The target is an HTH merR-type domain-containing protein, or possibly one domain of it: MNKKATEKDKILTIGELAEVSGVRHTTLKYYTELGILSFSQEGERLTRKYKEEETLDRLEKIKELKGKRLTIKEIVEYFNNSSNEG

The starting design is a 94-residue minibinder: SKSSSKPLSDEEILELAVDLFFELLENLLKKNGLKPEEIDDDEIDSMFDIVWEEIEKELEENGGKLTKKEIKEILRDMEDELEDIIAEIKKKRQ

The predicted pose of the binder on its target:
Amino acid sequence: MNKKATEKDKILTIGELAEVSGVRHTTLKYYTELGILSFSQEGERLTRKYKEEETLDRLEKIKELKGKRLTIKEIVEYFNNSSNEG
Amino acid sequence: SKSSSKPLSDEEILELAVDLFFELLENLLKKNGLKPEEIDDDEIDSMFDIVWEEIEKELEENGGKLTKKEIKEILRDMEDELEDIIAEIKKKRQ
């Protein structure tokens, strides 16, 4: 009965993330460079990897904030403030 | 006339174009006193669409094949156009 926990640990490359999320590769790279998508990297020269469920939830939140007409700068500040208050 | 480099697959072309675009974008933003978060993802997408349109044009002219060197040259040649777009974005922010 722990299949969900194992499946929640699925790890994607940015190309796989683009495919499952429907978000453009350039947009995902931009969000990563801004620090609003989390990734793991085992060494400085290894491919960035994204947790599927966590990252899709973050992308949904970004979409929600854009629907409220926040600028990218305001979205970055939103996540920075949420982390500080957590 | 020079054929020393091997052609890239479509996937390799996209990945290289995205990487080079962001390298160029970061440099142009610095030159213009803008931080990455001061532009929007829609503006990023629009600028990349212009780059990608030029790459597609060059692919058609070169029989569907481009080398890494040719893609780097395309991005280099587009620097002035992208900087003009960034300058317009900066004016809108005033």
């Amino acid at each position: 009965m722990n299949k969900k926990a194992t499946e929640k640990d699925k790890i994607l490359t940015i190309g796989e993330l683009a495919e499952v999320s429907g978000v453009r590769h350039t947009t995902l790279k931009y969000y990563t460079e801004l620090g609003i998508l989390s990734f793991s990297q085992e060494g400085e020269r290894l491919t960035r990897k994204y947790k599927e469920e966590e990252t899709l939830d973050r992308l949904e939140k970004i979409k929600e904030l854009k629907g409220k007409r926040l600028t990218i700068k305001e979205i970055v500040e939103y996540f920075n403030n949420s982390s500080n208050e957590g | 006339s020079k054929s020393s480099s091997k052609p890239l697959s479509d996937e390799e072309i996209l990945e290289l174009a995205v990487d080079l675009f962001f390298e160029l974008l970061e440099n142009l933003l610095k030159k213009n006193g803008l931080k990455p978060e001061e532009i929007d993802d829609d503006e990023i997408d629009s600028m990349f669409d212009i780059v990608w349109e030029e790459i597609e044009k060059e692919l058609e002219e070169n029989g569907g094949k481009l080398t890494k060197k040719e893609i780097k040259e395309i991005l280099r040649d587009m620097e002035d156009e992208l900087e003009d777009i960034i300058a317009e974005i900066k004016k809108k922010r005033q």

The site is mostly helical. Target Y30 lies against the binder's first two helices and the loop between them. Around it, target R24, K29 and K66 form salt bridges with binder D49, D19 and D41, respectively, while target K73 meets the loop. Every structure and outcome here is a computational prediction, and none comes from an assay.

Each trial mutates the reference, meaning the best design so far. Residues belong to the binder unless marked as the target's.

What do the mutations L14→K/E37→Q/D45→E do to affinity?

Prediction: Affinity increases, and this variant becomes the reference. The longer E45 gains a salt bridge with target R24, keeping the hydrogen bond to target T27 but losing that to target T26. Q37 still rests against target K73, without the earlier backbone hydrogen bond, and position 14 makes no lasting contact. The new bridge may explain the gain, though it is not tested alone.

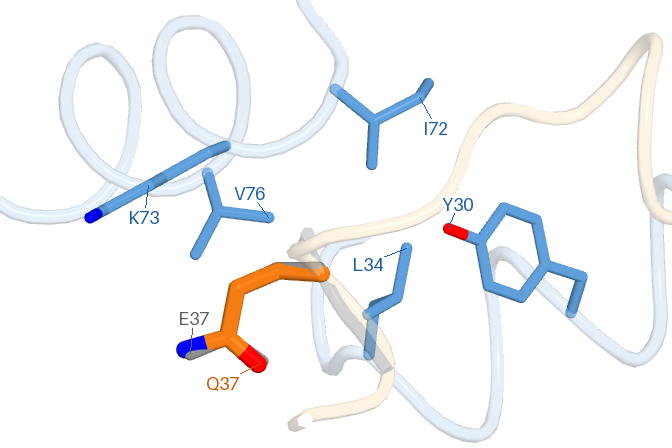
E37→Q, with the old side chain gray, the new one orange, and target residues including L34 and K73 blue. These views use one predicted model apiece and draw its polar contacts as dashes; some don't hold up in repeat predictions, and the text doesn't count them.

Does D19→N/Q37→I impair binding?

Prediction: Yes, severely. The variant has no reliable placement on the target, so its contacts are unknown. In the reference, D19 pairs with target K29 and Q37 touches target K73. Neutral asparagine cannot form that salt bridge, a plausible cause.

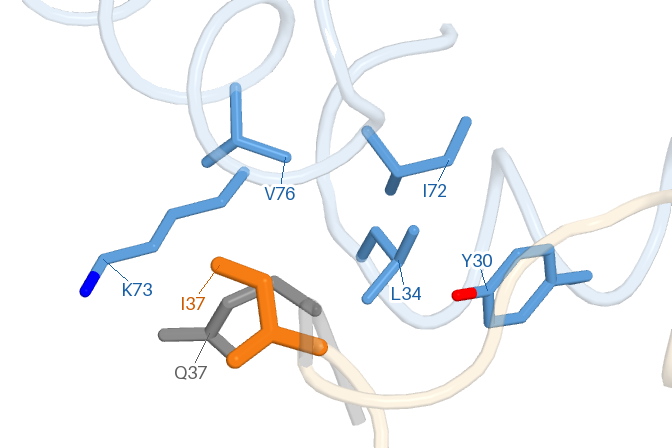
Q37→I with target L34, K73 and V76.

Is E26→F/W52→M better, worse or a tie?

Prediction: A tie, so the reference stays. F26 lies against target E33, replacing an acid that sat close to a like charge. Neither residue at 52 makes steady contact. Relieving repulsion ought to help, but the pair shows no net benefit.

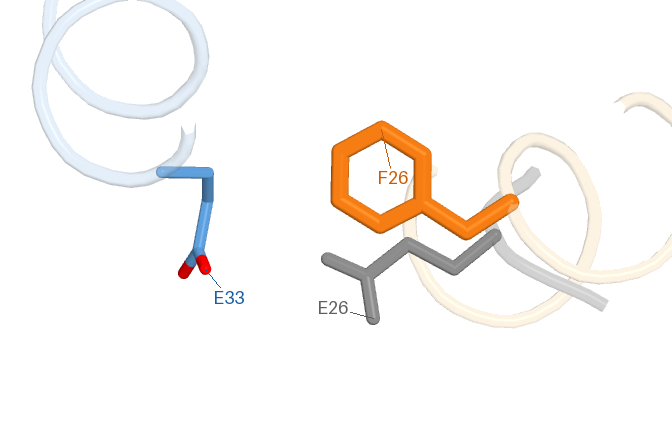
E26→F beside target E33.

Is there any binding penalty from P36→L/I39→L?

Prediction: None; it is a bonus, and both mutations are carried forward. L36 adds packing against target Y30, E33 and L34, while position 39 gives up its packing on target Y30. Both retain their backbone hydrogen bonds to that tyrosine, and K14 now reaches target H25. Leucine at 36 may cover this partly nonpolar patch better than proline.

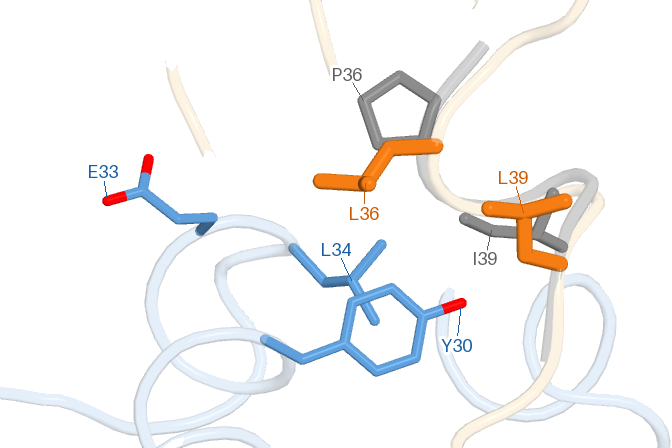
P36→L/I39→L with target Y30, E33 and L34.

True or false: E15→Y/E45→F/D49→N binds about as well as the reference?

Prediction: False; it binds far worse, with no trustworthy complex. E15 only grazes target I14 in the reference, but E45 and D49 both bridge to target R24. Removing both acidic partners of that arginine is the likeliest problem.

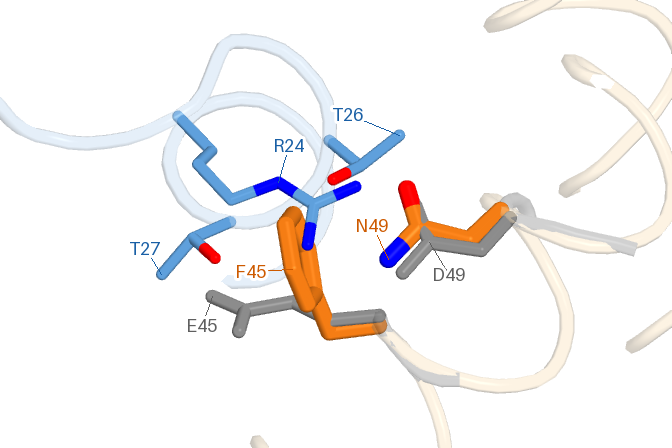
E45→F/D49→N laid onto the reference pose, near target R24, T26 and T27.

Is binding tighter or looser after L36→V/L39→D?

Prediction: Much looser, and no convincing bound arrangement emerges. Both leucines hydrogen-bond to target Y30 through their backbones. Valine may fall short of the patch L36 covers, and a charge at 39 may unsettle the loop.

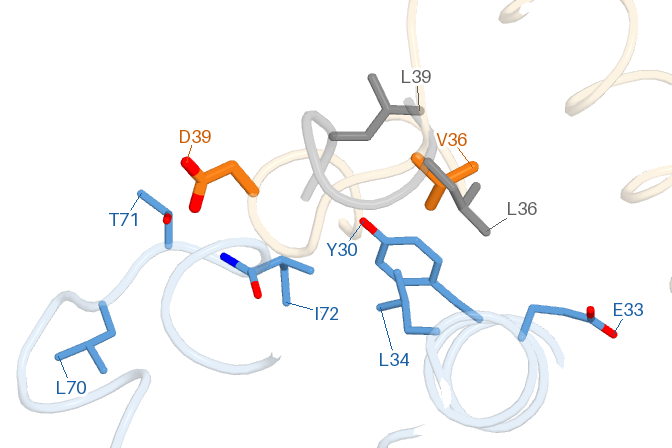
L36→V/L39→D overlaid on the reference pose, with target Y30, L34 and I72.

How does V18→T/L39→F/D41→M affect affinity?

Prediction: Affinity drops sharply. T18 and F39 preserve their predecessors' contacts. M41 touches target T27 and Y30, but loses the aspartate's hydrogen bond to target Y31 and salt bridge with target K66. Q37 also loses its backbone bond to target K73, which the current reference has regained. Nonpolar contact seems a poor substitute for these polar links.

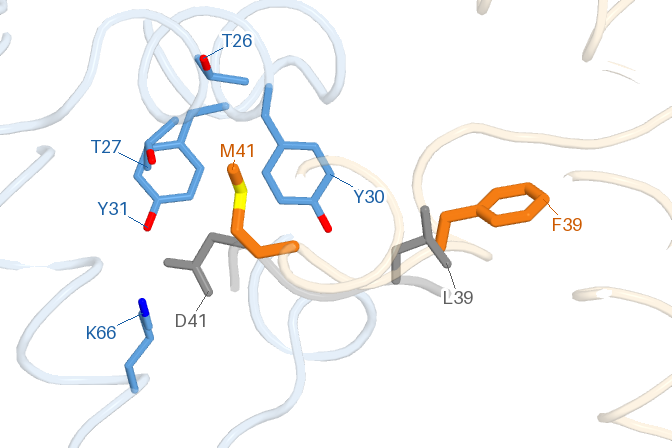
L39→F/D41→M with target T27, Y30, Y31 and K66.

Does D19→E/D40→F/E45→Q weaken binding?

Prediction: Yes, greatly. E19 keeps the bridge to target K29, and F40 meets target T71, where D40 only skims target Y30 and I72. Q45 stays against target R24 without a salt bridge, and its hydrogen bond moves from target T27 to target T26. The missing charge at 45 is a reasonable suspect.

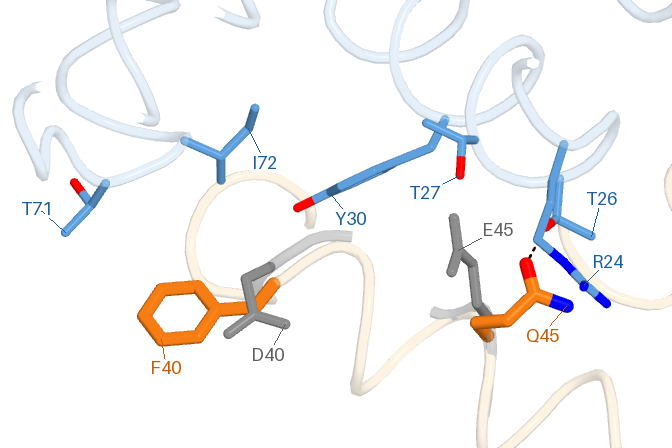
D40→F/E45→Q with target R24, T26, T27 and T71.

Which tag fits D40→E/I44→K: better, worse or tie?

Prediction: Worse by a wide margin, with no dependable placement. The mutation at peripheral position 40 conserves charge, whereas lysine puts a charge where I44 lies against target Y30. The latter seems more disruptive.

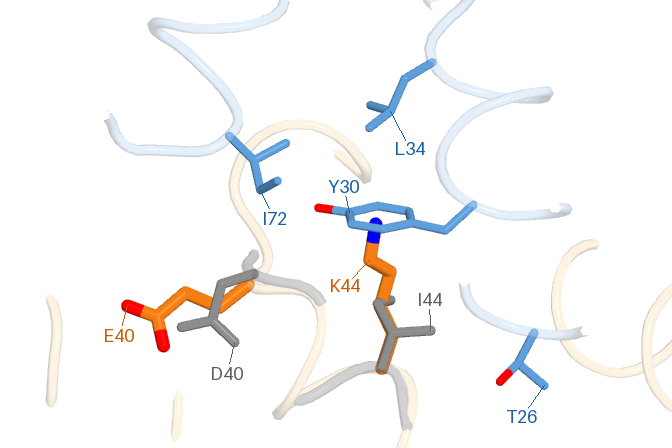
D40→E/I44→K superimposed on the reference pose, near target Y30 and I72.

Does D19→L/F22→Y/L39→Q carry a binding cost?

Prediction: Yes, a heavy one, and the bound geometry is uncertain. The variant removes the acid facing target K29, adds a hydroxyl to the ring touching target K29 and Y30, and makes loop position 39 polar. Any of these could contribute.

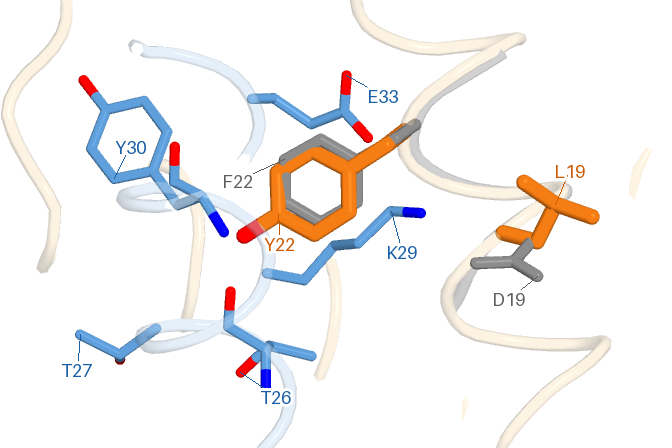
D19→L/F22→Y set onto the reference pose, with target K29 and Y30.

E15→Y/Q37→W/I44→S and the reference bind about equally: true or false?

Prediction: False; the variant binds worse. Y15 gains contact with target G15 and H25, including a hydrogen bond to the glycine's backbone, and W37 adds target L34 while holding target K73. However, K14 leaves target H25, and small, polar S44 replaces isoleucine against target Y30. Poorer coverage of that ring may outweigh the additions.

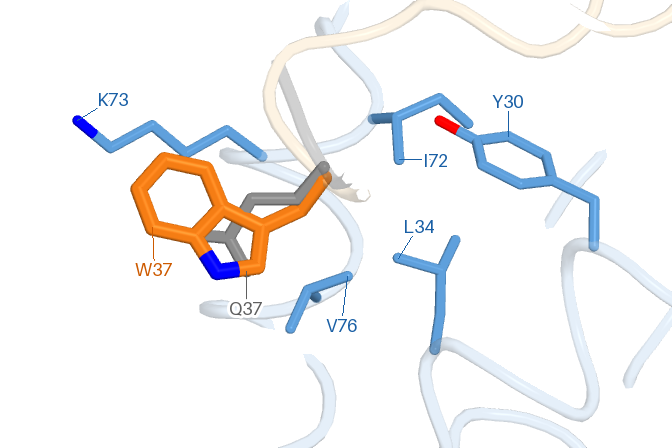
Q37→W with target L34, K73 and V76.

Does E15→T/D19→N/K35→E tighten or loosen binding?

Prediction: It loosens greatly, leaving no credible docked structure. In the reference, E15 hardly reaches the target and K35 makes no lasting contact. Suspicion again falls on removing the charge that pairs with target K29.

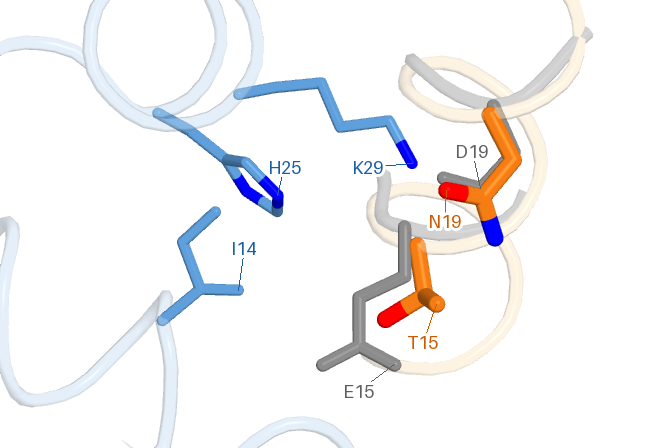
E15→T/D19→N laid onto the reference pose, with target I14, H25 and K29.

What happens to affinity with F22→M/D41→P?

Prediction: Affinity decreases. M22 still touches target K29 and Y30. P41 nestles among target T27, Y30, Y31 and I72, but lacks the aspartate's bonds to target Y31 and K66. Broader packing apparently fails to compensate, although losing the ring at 22 may also matter.

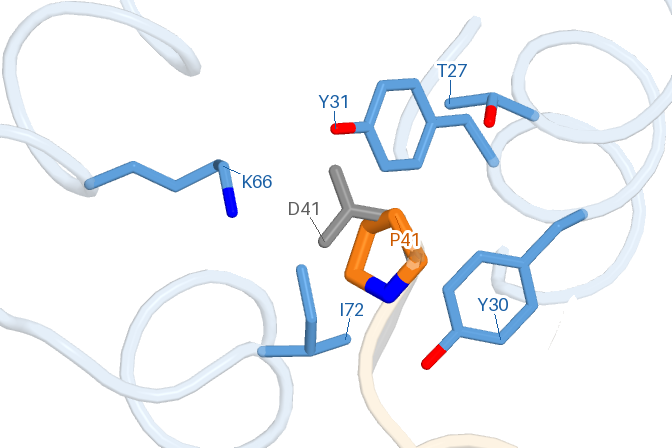
D41→P with target Y30, Y31, K66 and I72.

Is binding impaired by E26→F/Q37→I/I86→V?

Prediction: No; it is about the same, and the reference stands. F26 again meets target E33. I37 trades the backbone bond with target K73 for added packing on target L34 and V76, K14 leaves target H25, and position 86 has no steady contact. Tolerance of I37 here points to D19→N as the trouble in their earlier pairing.

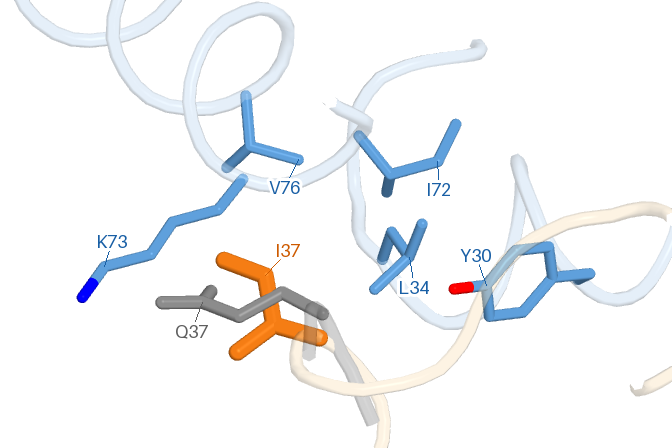
Q37→I alongside target L34, K73 and V76.

Better, worse or a tie for D40→N/D41→I/E45→V?

Prediction: Far worse. N40 remains marginal. I41 and V45 still touch the target, but the bridges to target K66 and R24 disappear, along with hydrogen bonds to target Y31 and T27. L36 and Q37 lose their backbone bonds too, suggesting that the acids help seat the loop.

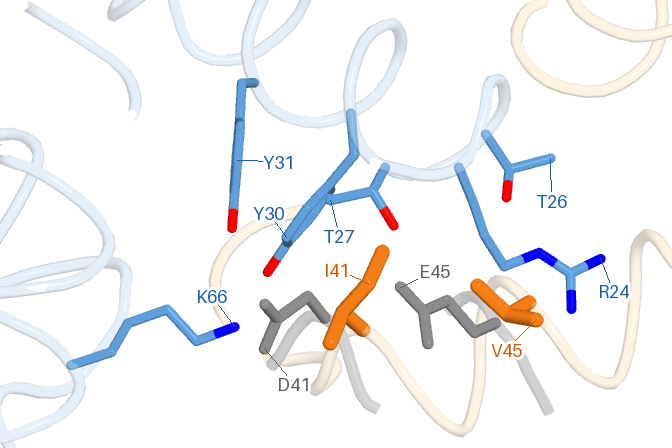
D41→I/E45→V with target R24, T27, Y31 and K66.

Is there a binding penalty for K14→Q/E26→F/D41→A?

Prediction: Yes, there is. Q14 only brushes target H25, and F26 contacts target E33 as before. A41 still touches target Y30 but cannot bond to target Y31 or K66, and the backbone bonds from L36 and Q37 vanish. This fits the other replacements of D41.

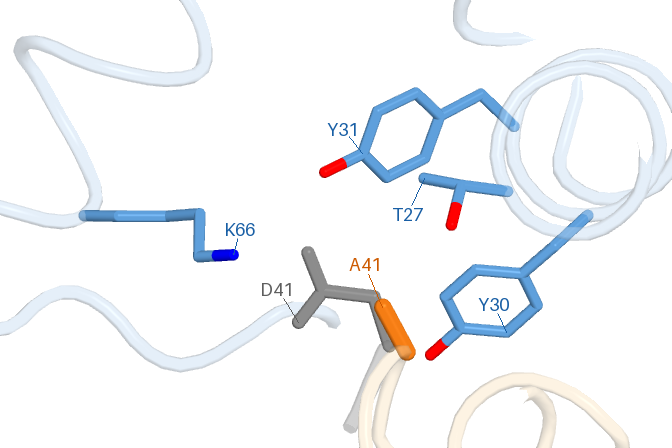
D41→A with target Y30, Y31 and K66.

True or false: E26→F/D42→E/M78→L roughly matches the reference in binding?

Prediction: False; it binds better and becomes the reference. F26 replaces the like-charge encounter with packing on target E33, while K14 loses target H25. Positions 42 and 78 make no steady target contact before or after. Since E26→F also appears in ties and a loss, the contacts do not explain this gain.

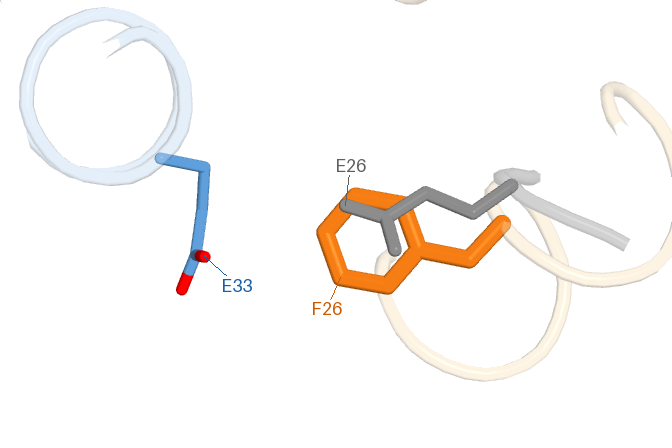
E26→F next to target E33.

This variant is the best overall, predicted to bind far better than the start, with a confidently modelled interface. It carries L14→K/E26→F/P36→L/E37→Q/I39→L/D42→E/D45→E/M78→L.

Its sequence is: SKSSSKPLSDEEIKELAVDLFFELLFNLLKKNGLKLQELDDEEIESMFDIVWEEIEKELEENGGKLTKKEIKEILRDLEDELEDIIAEIKKKRQ

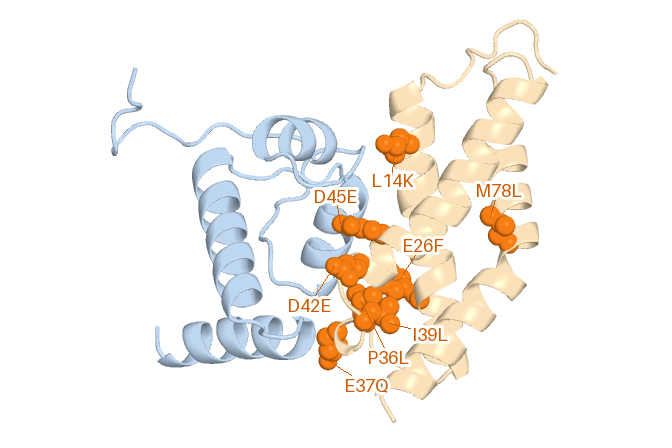
The final complex, with the target pale blue, the binder pale orange and side chains that differ from the start as orange spheres.

What does this target want from a binder? The predictions favor acids facing its basic residues: D19 for target K29, D41 for target K66, and E45 with D49 for target R24. D41 and E45 also accept hydrogen bonds from target Y31 and T27, respectively.

Between these anchors, they favor nonpolar side chains: F22, L36 and I44 around target Y30, and V18 and F48 against target T26. The loop supplies backbone hydrogen bonds, from L36 and L39 to target Y30 and from Q37 to target K73. Position 37 can also accommodate isoleucine, and phenylalanine is acceptable at 26.

Because the mutations come in groups, each position's role remains an inference. Still, the predictions argue against neutralizing the acidic anchors, even in exchange for more packing, and against polar or charged side chains at 39 and 44.